# Designing an antibody Fv against a BsuPI domain protein

The target is an intracellular proteinase inhibitor BsuPI domain-containing protein from Bacillales.

Target sequence: MLGNLENKGVKLTVHAWENSESVKFIITLLNNTDSEKIFIFRTGQQYDIHVLNPEGKEVYRYSKGRFFTQAIEYVNFDPGETRKWEETWDYKCDGKRVEPGEYIVSVTLAGNEEGVKTPLAKGRFTLS

Starting Fv, numbered sequentially along each chain: VH: QVQLVQSGAEVKKPGASVKVSCKASGYTFTKHNINWVRQAPGQGLEWMGLINPNSGITNYAQKLQGRVTMTTDTSTSTAYMELRSLRSDDTAVYYCARKDGRRGLGYWGQGTLVTVSS VL: DIQMTQSPSSLSASVGDRVTITCKASQNIYGKLGWYQQKPGKAPKRLIYSASNLDSGVPSRFSGSGSGTEFTLTISNLQPEDFATYYCQQTYQSPVTFGQGTKLEIK

Predicted starting complex, target first:
Amino acid sequence: MLGNLENKGVKLTVHAWENSESVKFIITLLNNTDSEKIFIFRTGQQYDIHVLNPEGKEVYRYSKGRFFTQAIEYVNFDPGETRKWEETWDYKCDGKRVEPGEYIVSVTLAGNEEGVKTPLAKGRFTLS
Amino acid sequence: QVQLVQSGAEVKKPGASVKVSCKASGYTFTKHNINWVRQAPGQGLEWMGLINPNSGITNYAQKLQGRVTMTTDTSTSTAYMELRSLRSDDTAVYYCARKDGRRGLGYWGQGTLVTVSS
Amino acid sequence: DIQMTQSPSSLSASVGDRVTITCKASQNIYGKLGWYQQKPGKAPKRLIYSASNLDSGVPSRFSGSGSGTEFTLTISNLQPEDFATYYCQQTYQSPVTFGQGTKLEIK
Repeated sequence: MLGNLENKGVKLTVHAWENSESVKFIITLLNNTDSEKIFIFRTGQQYDIHVLNPEGKEVYRYSKGRFFTQAIEYVNFDPGETRKWEETWDYKCDGKRVEPGEYIVSVTLAGNEEGVKTPLAKGRFTLS
Repeated sequence: QVQLVQSGAEVKKPGASVKVSCKASGYTFTKHNINWVRQAPGQGLEWMGLINPNSGITNYAQKLQGRVTMTTDTSTSTAYMELRSLRSDDTAVYYCARKDGRRGLGYWGQGTLVTVSS
Repeated sequence: DIQMTQSPSSLSASVGDRVTITCKASQNIYGKLGWYQQKPGKAPKRLIYSASNLDSGVPSRFSGSGSGTEFTLTISNLQPEDFATYYCQQTYQSPVTFGQGTKLEIK
């Protein structure tokens, strides 16, 4: 049975773990293929994270106000390998805690395989 | 069993080119990159570059950019490394090598001595 | 590029000795470190992969440890066949880079 082959490919996922003062985003990249991959990152930025409020307005962007090196990296990503990152958001937009509700987080990897679209992942979380 | 068998030793003059072949067997050739590594006499190992046989995408060591070309022929499961504008300090044993999954370079050719002398 | 710095560059030891070779990466390589043995006239042979895993057929007197940027190869109870040159190698990024080598000689 080859059911796992339906998910073959490079897979990006994001999971949010919310608590009262912050949310932690766990970002996972998986090479679910049997082929070696090389990802090209054209700056020091590894990903970007966007959070939308219930009205669809962006209330958080990871890259906002950050500086990244301008060095290109060729990262090897072998069959079955995973890579994980963690980021935390304190629920503040322009210094003020955002309203309760259901939020959408989107993660875009900042690197890609040559000729392949940059991976994207979405998740949801609730702020009480 | 995975095997990488390289072409024989070569003697070249400065300014010439050399093309070393690496015939692969025992696996699906297009699923794995071929790496090239050289070793000058009495010196350490120097990675030269790699090629993806499926896509043809290459990545070369910066020092060799402009002088090296790596190609493959998938119909014969053979990788090639050509080094142009040879200098005496290009005298080395040249290896092809393949990764064994996440385990690094597990499969190596026997090496090809290239001697560059005037 | 990620630089791999080995120490010592050479080492003299006797049969039965225990020796340690170290390797330092210029940045985190996420455990993607191999150790290779090379004897004169031969291609390098993988001993250790992913920092600490012994390759098939390699005697248990070889061991690897470390994480982040610092790694060690330990050889216990040295045998005559262990006198060779040893290299570390990172495969996290291209270019793949090697340490400069450690020559282990019989005293």

All structures and binding effects here are computational predictions, not experimental measurements.

## Trial 1: Heavy-chain K99L

K99L scores below the starting design. Heavy-chain Lys99 rests against target Glu36 and forms a salt bridge with target Asp78. The variant cannot be placed reliably, but leucine's lack of charge is a likely cause.

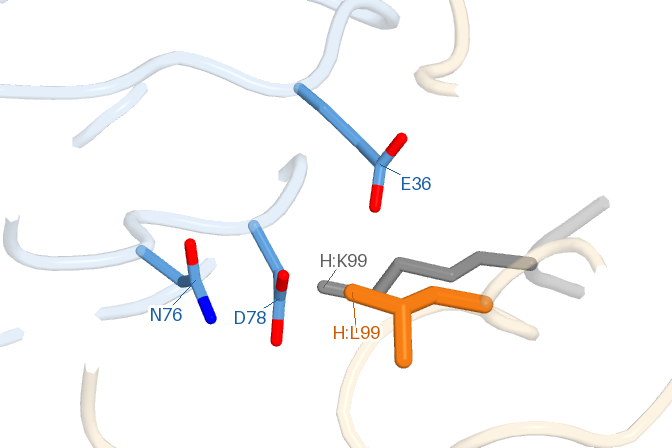
Heavy-chain K99L near target Glu36 and Asp78, with the old side chain gray, the new one orange and target residues blue. Throughout, dashed lines are the polar contacts of just the one model drawn; the description keeps to bonds found in a majority of the models.

## Trial 2: Heavy-chain N59K, light-chain S94R

Computed binding goes down with this pair. Heavy-chain Asn59 only grazes target Tyr74, while light-chain Ser94 hydrogen-bonds to the target's Tyr74 backbone and Asn76. Long, charged side chains may fit poorly on this uncharged patch, though the new pose is uncertain.

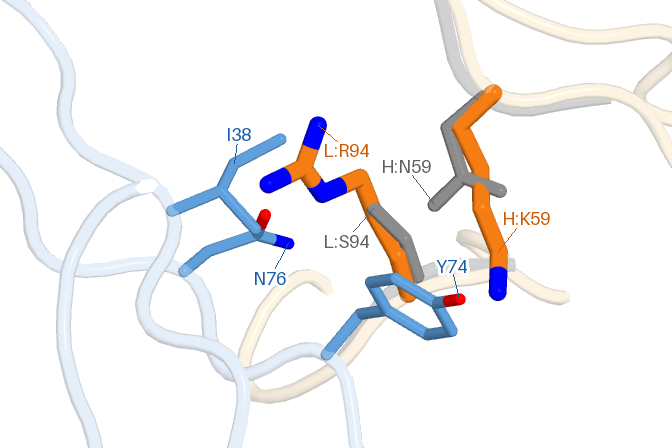
Heavy-chain N59K and light-chain S94R, overlaid on the earlier pose beside target Ile38, Tyr74 and Asn76.

## Trial 3: Heavy-chain H32R/N33K, light-chain Y92M

This combination is predicted to be strongly deleterious. Heavy-chain Asn33 hydrogen-bonds to target Glu36, which neighbouring His32 hardly reaches. Light-chain Tyr92 meets target Val75, Asn76 and Arg83. Added positive charge apparently cannot replace these interactions, but no dependable structure shows why.

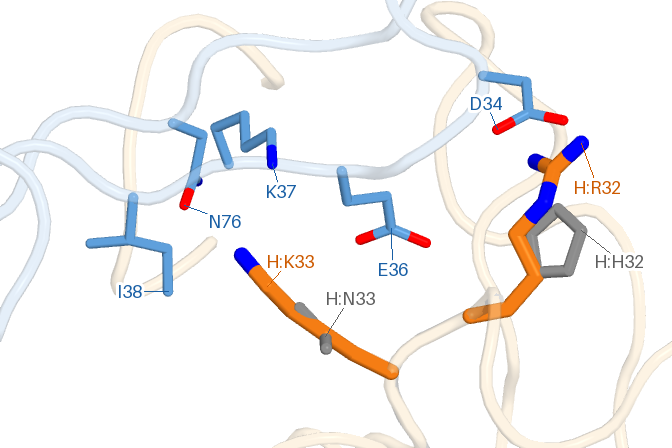
Heavy-chain H32R/N33K, overlaid on the earlier pose near target Asp34, Glu36 and Lys37.

## Trial 4: Heavy-chain K99R, light-chain Y92R/S94R

The arginine variant scores below the start. Its contacts are uncertain. Heavy-chain position 99 keeps its charge, but light-chain Arg92 could repel target Arg83, which tyrosine hydrogen-bonds to. Light-chain Arg94 might also disturb serine's bond to target Asn76.

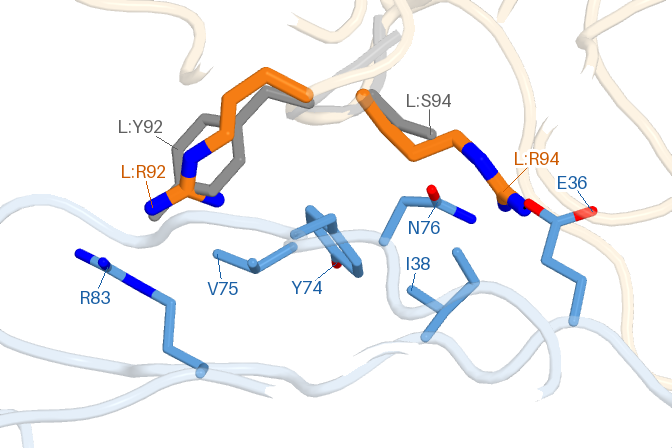
Light-chain Y92R/S94R with target Tyr74, Val75, Asn76 and Arg83.

## Trial 5: Heavy-chain K31D

The modelled interface deteriorates with K31D. Heavy-chain Lys31 forms a salt bridge with target Asp34. Aspartate probably turns that attraction into repulsion, although its placement is unresolved.

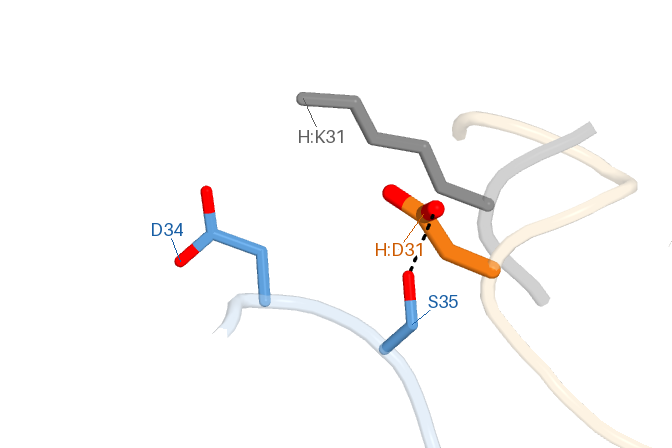
Heavy-chain K31D beside target Asp34 and Ser35.

## Trial 6: Light-chain Y30F

Y30F is predicted to be neutral and is not kept. Light-chain Phe30 still lies against target Arg83 but loses tyrosine's hydrogen bond to it, suggesting that the hydroxyl contributes little.

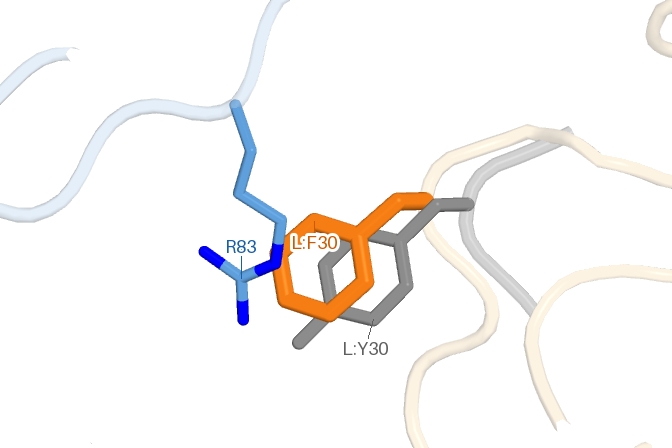
Light-chain Y30F beside target Arg83.

## Trial 7: Heavy-chain K31N/R102Y

With K31N/R102Y, computed binding goes down. Asparagine cannot reproduce the salt bridge from heavy-chain Lys31 to target Asp34, and replacing heavy-chain Arg102 removes a charge beside target Asp78 and Glu81. The pose is unreliable, and either substitution could be responsible.

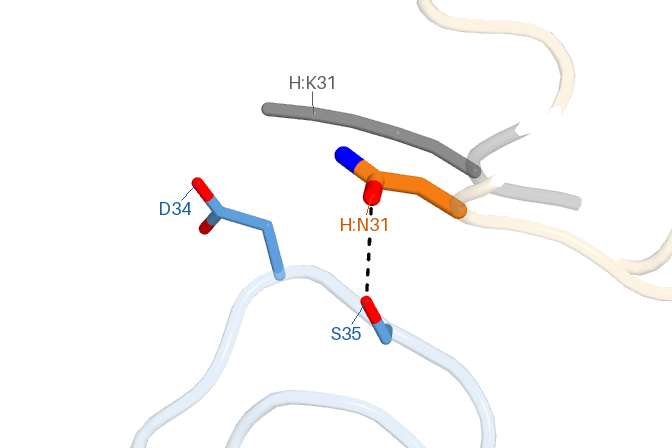
Heavy-chain K31N with target Asp34 and Ser35.

## Trial 8: Heavy-chain K31R/N33D/K99N

This set scores far below the start. No trustworthy pose emerges, but the charges suggest a reason: heavy-chain Asp33 would face the target's acidic Glu36, while heavy-chain Asn99 gives up the salt bridge to target Asp78. K31R preserves its charge, and its own effect is unknown.

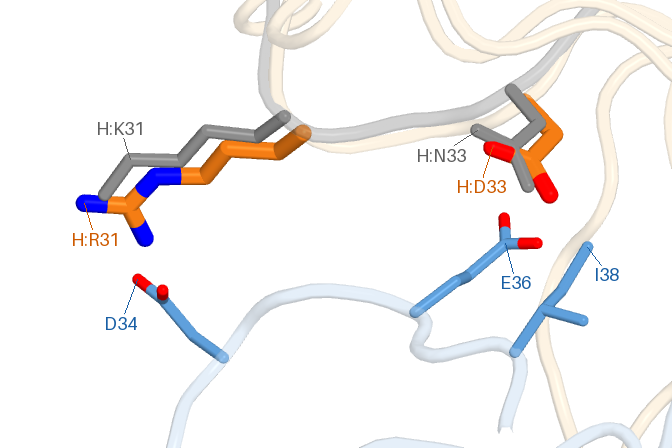
Heavy-chain K31R/N33D, overlaid on the earlier pose near target Asp34, Glu36 and Ile38.

## Trial 9: Heavy-chain N59I

The modelled interface improves with N59I, making this the current lead. Where heavy-chain Asn59 only brushes target Tyr74, isoleucine settles against both that ring and target Ile38. A branched, nonpolar side chain plausibly covers this hydrophobic patch better than asparagine or the lysine included in trial 2.

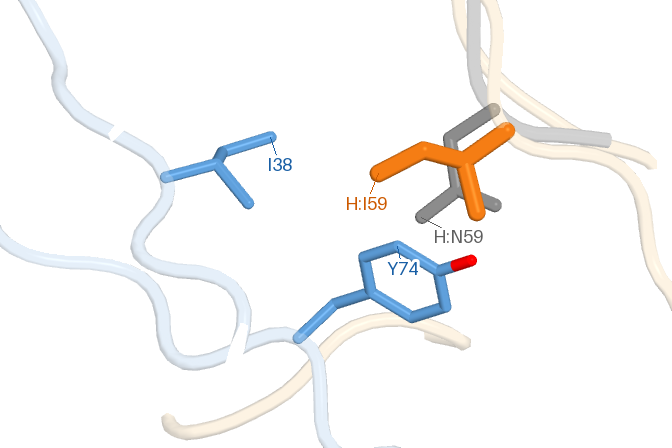
Heavy-chain N59I with target Ile38 and Tyr74.

## Trial 10: Light-chain K32R/T91P/V96L

Computed binding goes up, and all three substitutions join heavy-chain N59I in the current lead. Light-chain Arg32 keeps lysine's salt bridges to target Asp78 and Glu81 without its close approach to the target's positive Arg83. Light-chain Pro91 loses a backbone hydrogen bond to target Asn76, and light-chain Leu96 makes no lasting contact.

The heavy chain adjusts too. Its Lys31 reaches target Ser35, and its Asn52 gains a hydrogen bond to the target's Glu36 backbone. Target Ile38 now meets heavy-chain Asn52 while losing its packing with Leu50 and Ile59. Reduced repulsion or this reseating may explain the gain, but no single substitution can be credited.

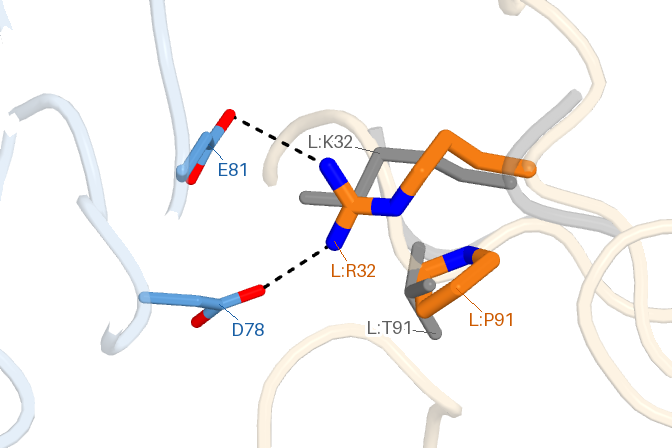
Light-chain K32R/T91P near target Asp78 and Glu81, with the old binder overlaid on the new pose.

## Trial 11: Heavy-chain L50D/I57V

The modelled interface deteriorates sharply with L50D/I57V. In the current lead, heavy-chain Ile57 nestles against target Ile38, Ile40, Tyr74 and Glu114, with heavy-chain Leu50 at the edge of this patch. The new geometry is uncertain, but valine may cover less of it, and aspartate may be costly to bury.

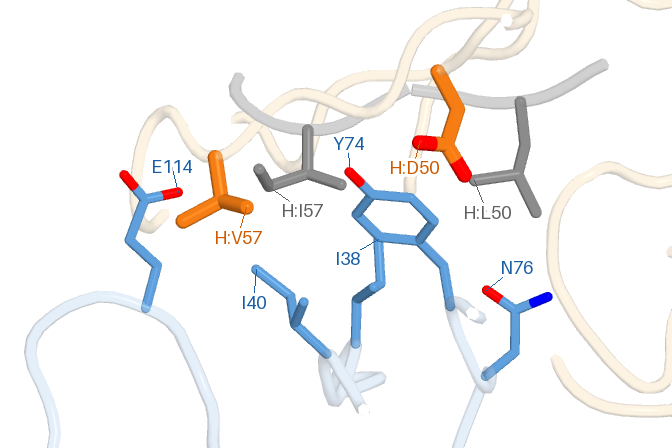
Heavy-chain L50D/I57V with target Ile38, Ile40, Tyr74 and Glu114.

## Trial 12: Light-chain R32Y

R32Y is predicted to be deleterious. Light-chain Arg32 pairs with target Asp78 and Glu81, whereas tyrosine merely skims Glu81. Heavy-chain Lys99 also loses packing against target Asp78, although heavy-chain Arg102 gains it. The missing salt bridges are the simplest explanation.

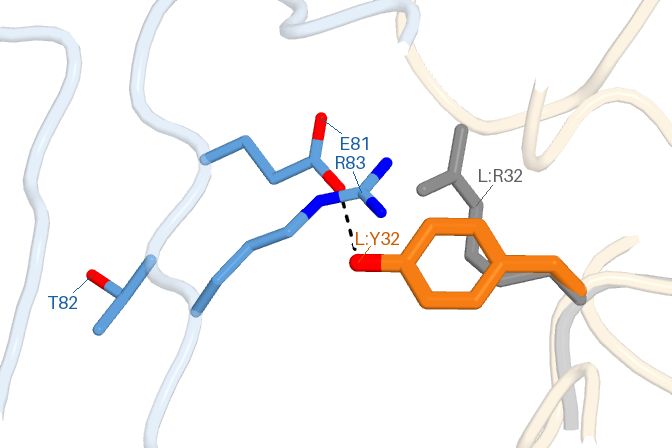
Light-chain R32Y near target Glu81, Thr82 and Arg83, with the old binder overlaid on the new pose.

## Trial 13: Heavy-chain K31E/I57N

This pair scores below the current lead. Heavy-chain Glu31 retains a backbone hydrogen bond with target Glu36, but puts a like charge beside target Asp34 in place of the salt bridge. Heavy-chain Asn57 loses isoleucine's packing against target Ile38, Ile40 and Tyr74. Both changes plausibly contribute.

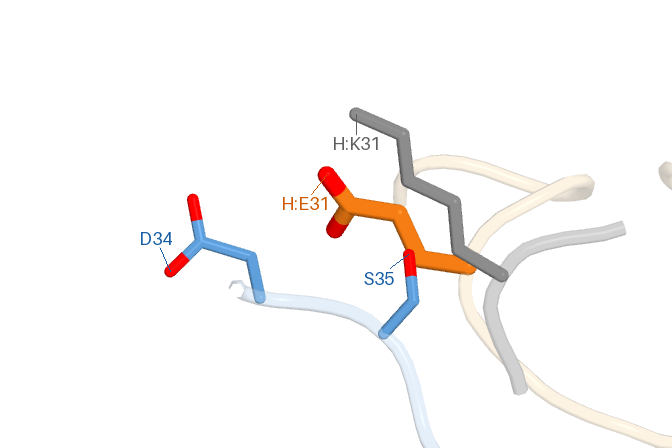
Heavy-chain K31E beside target Asp34 and Ser35.

## Trial 14: Light-chain Y30N

Computed binding is about unchanged by Y30N, so the current lead stays. Light-chain Tyr30 no longer has a persistent target contact, and asparagine adds none. A backbone hydrogen bond from light-chain Tyr92 to target Arg83 disappears at little apparent cost.

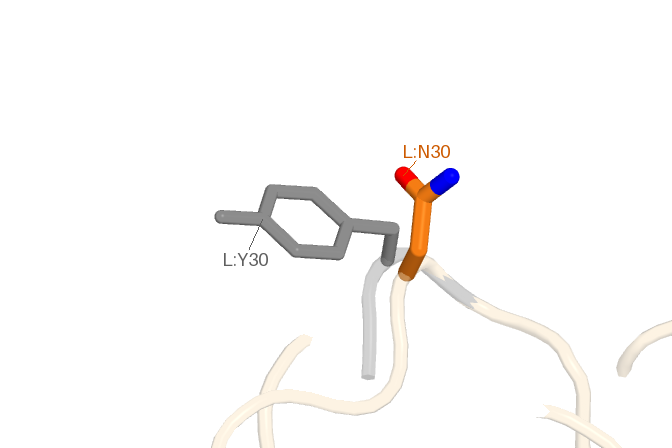
Light-chain Y30N, with no target residue close enough to draw.

## Trial 15: Heavy-chain K99S, light-chain Y92M

Computed binding goes down steeply with these substitutions. Heavy-chain Ser99 hydrogen-bonds to target Glu36 but forfeits the salt bridge to target Asp78, and heavy-chain Asn33 loses its own bond to Glu36. Light-chain Met92 lacks tyrosine's contact with target Arg83. New backbone hydrogen bonds from heavy-chain Gly101 and Arg102 apparently cannot compensate.

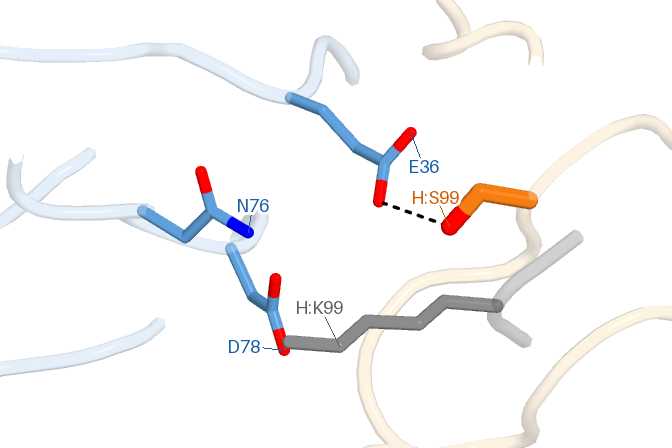
Heavy-chain K99S with target Glu36, Asn76 and Asp78.

## Trial 16: Heavy-chain R102M, light-chain S94T

This pair is predicted to be beneficial, and both substitutions enter the current lead. Heavy-chain Met102 lies against target Gly80 and Glu81, just as arginine does. Light-chain Thr94 trades a faint contact with target Asn76 for one with target Tyr74. These contacts do not explain the gain.

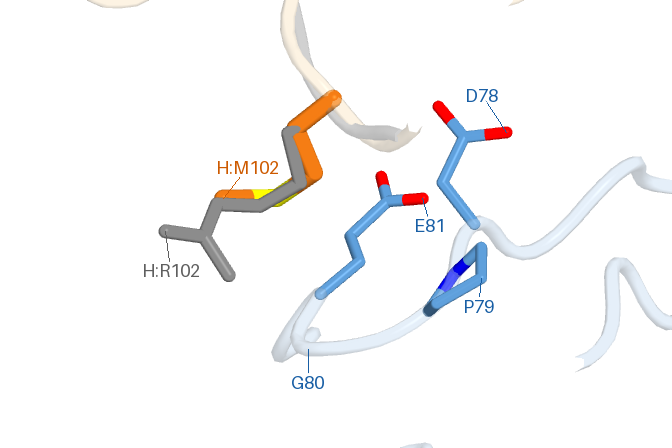
Heavy-chain R102M with target Asp78, Pro79, Gly80 and Glu81.

## The final design

The best design combines heavy-chain N59I/R102M with light-chain K32R/T91P/S94T/V96L. It scores far above the start, and its interface is predicted with confidence.

Final Fv: VH: QVQLVQSGAEVKKPGASVKVSCKASGYTFTKHNINWVRQAPGQGLEWMGLINPNSGITIYAQKLQGRVTMTTDTSTSTAYMELRSLRSDDTAVYYCARKDGMRGLGYWGQGTLVTVSS VL: DIQMTQSPSSLSASVGDRVTITCKASQNIYGRLGWYQQKPGKAPKRLIYSASNLDSGVPSRFSGSGSGTEFTLTISNLQPEDFATYYCQQPYQTPLTFGQGTKLEIK

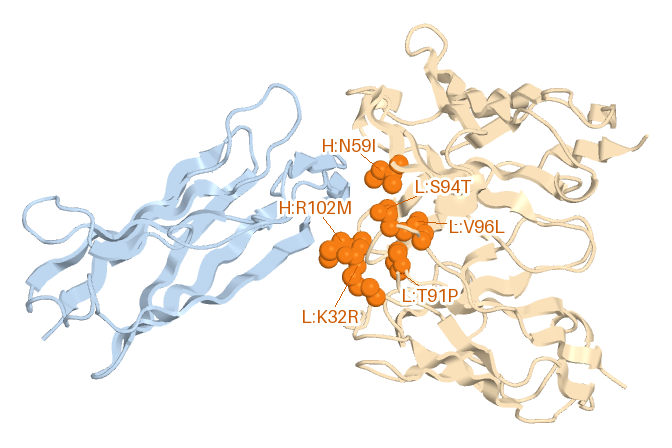
The final complex, with the target pale blue, the binder pale orange and side chains that differ from the start as orange spheres.

## What this target wants from a binder

The predictions favor well-placed positive charges against the target's acids: heavy-chain Lys31 at Asp34, heavy-chain Lys99 at Asp78, and light-chain Arg32 at Asp78 and Glu81. Neutral heavy-chain Asn33 and Asn52 add hydrogen bonds to target Glu36.

They also favor branched hydrophobic side chains, heavy-chain Ile57 and Ile59, over the target's Ile38, Ile40 and Tyr74 patch. Heavy-chain position 102 can cover target Gly80 and Glu81 without a charge, and light-chain position 30 tolerates both replacements tried.

The predictions argue against removing the salt bridges or setting acid against acid. Combined substitutions also suggest, less directly, keeping light-chain Tyr92 and avoiding new polar or charged groups on the hydrophobic patch. Although the site is acidic, every variant that adds positive charge scores below its parent, so placement appears to matter more than total charge.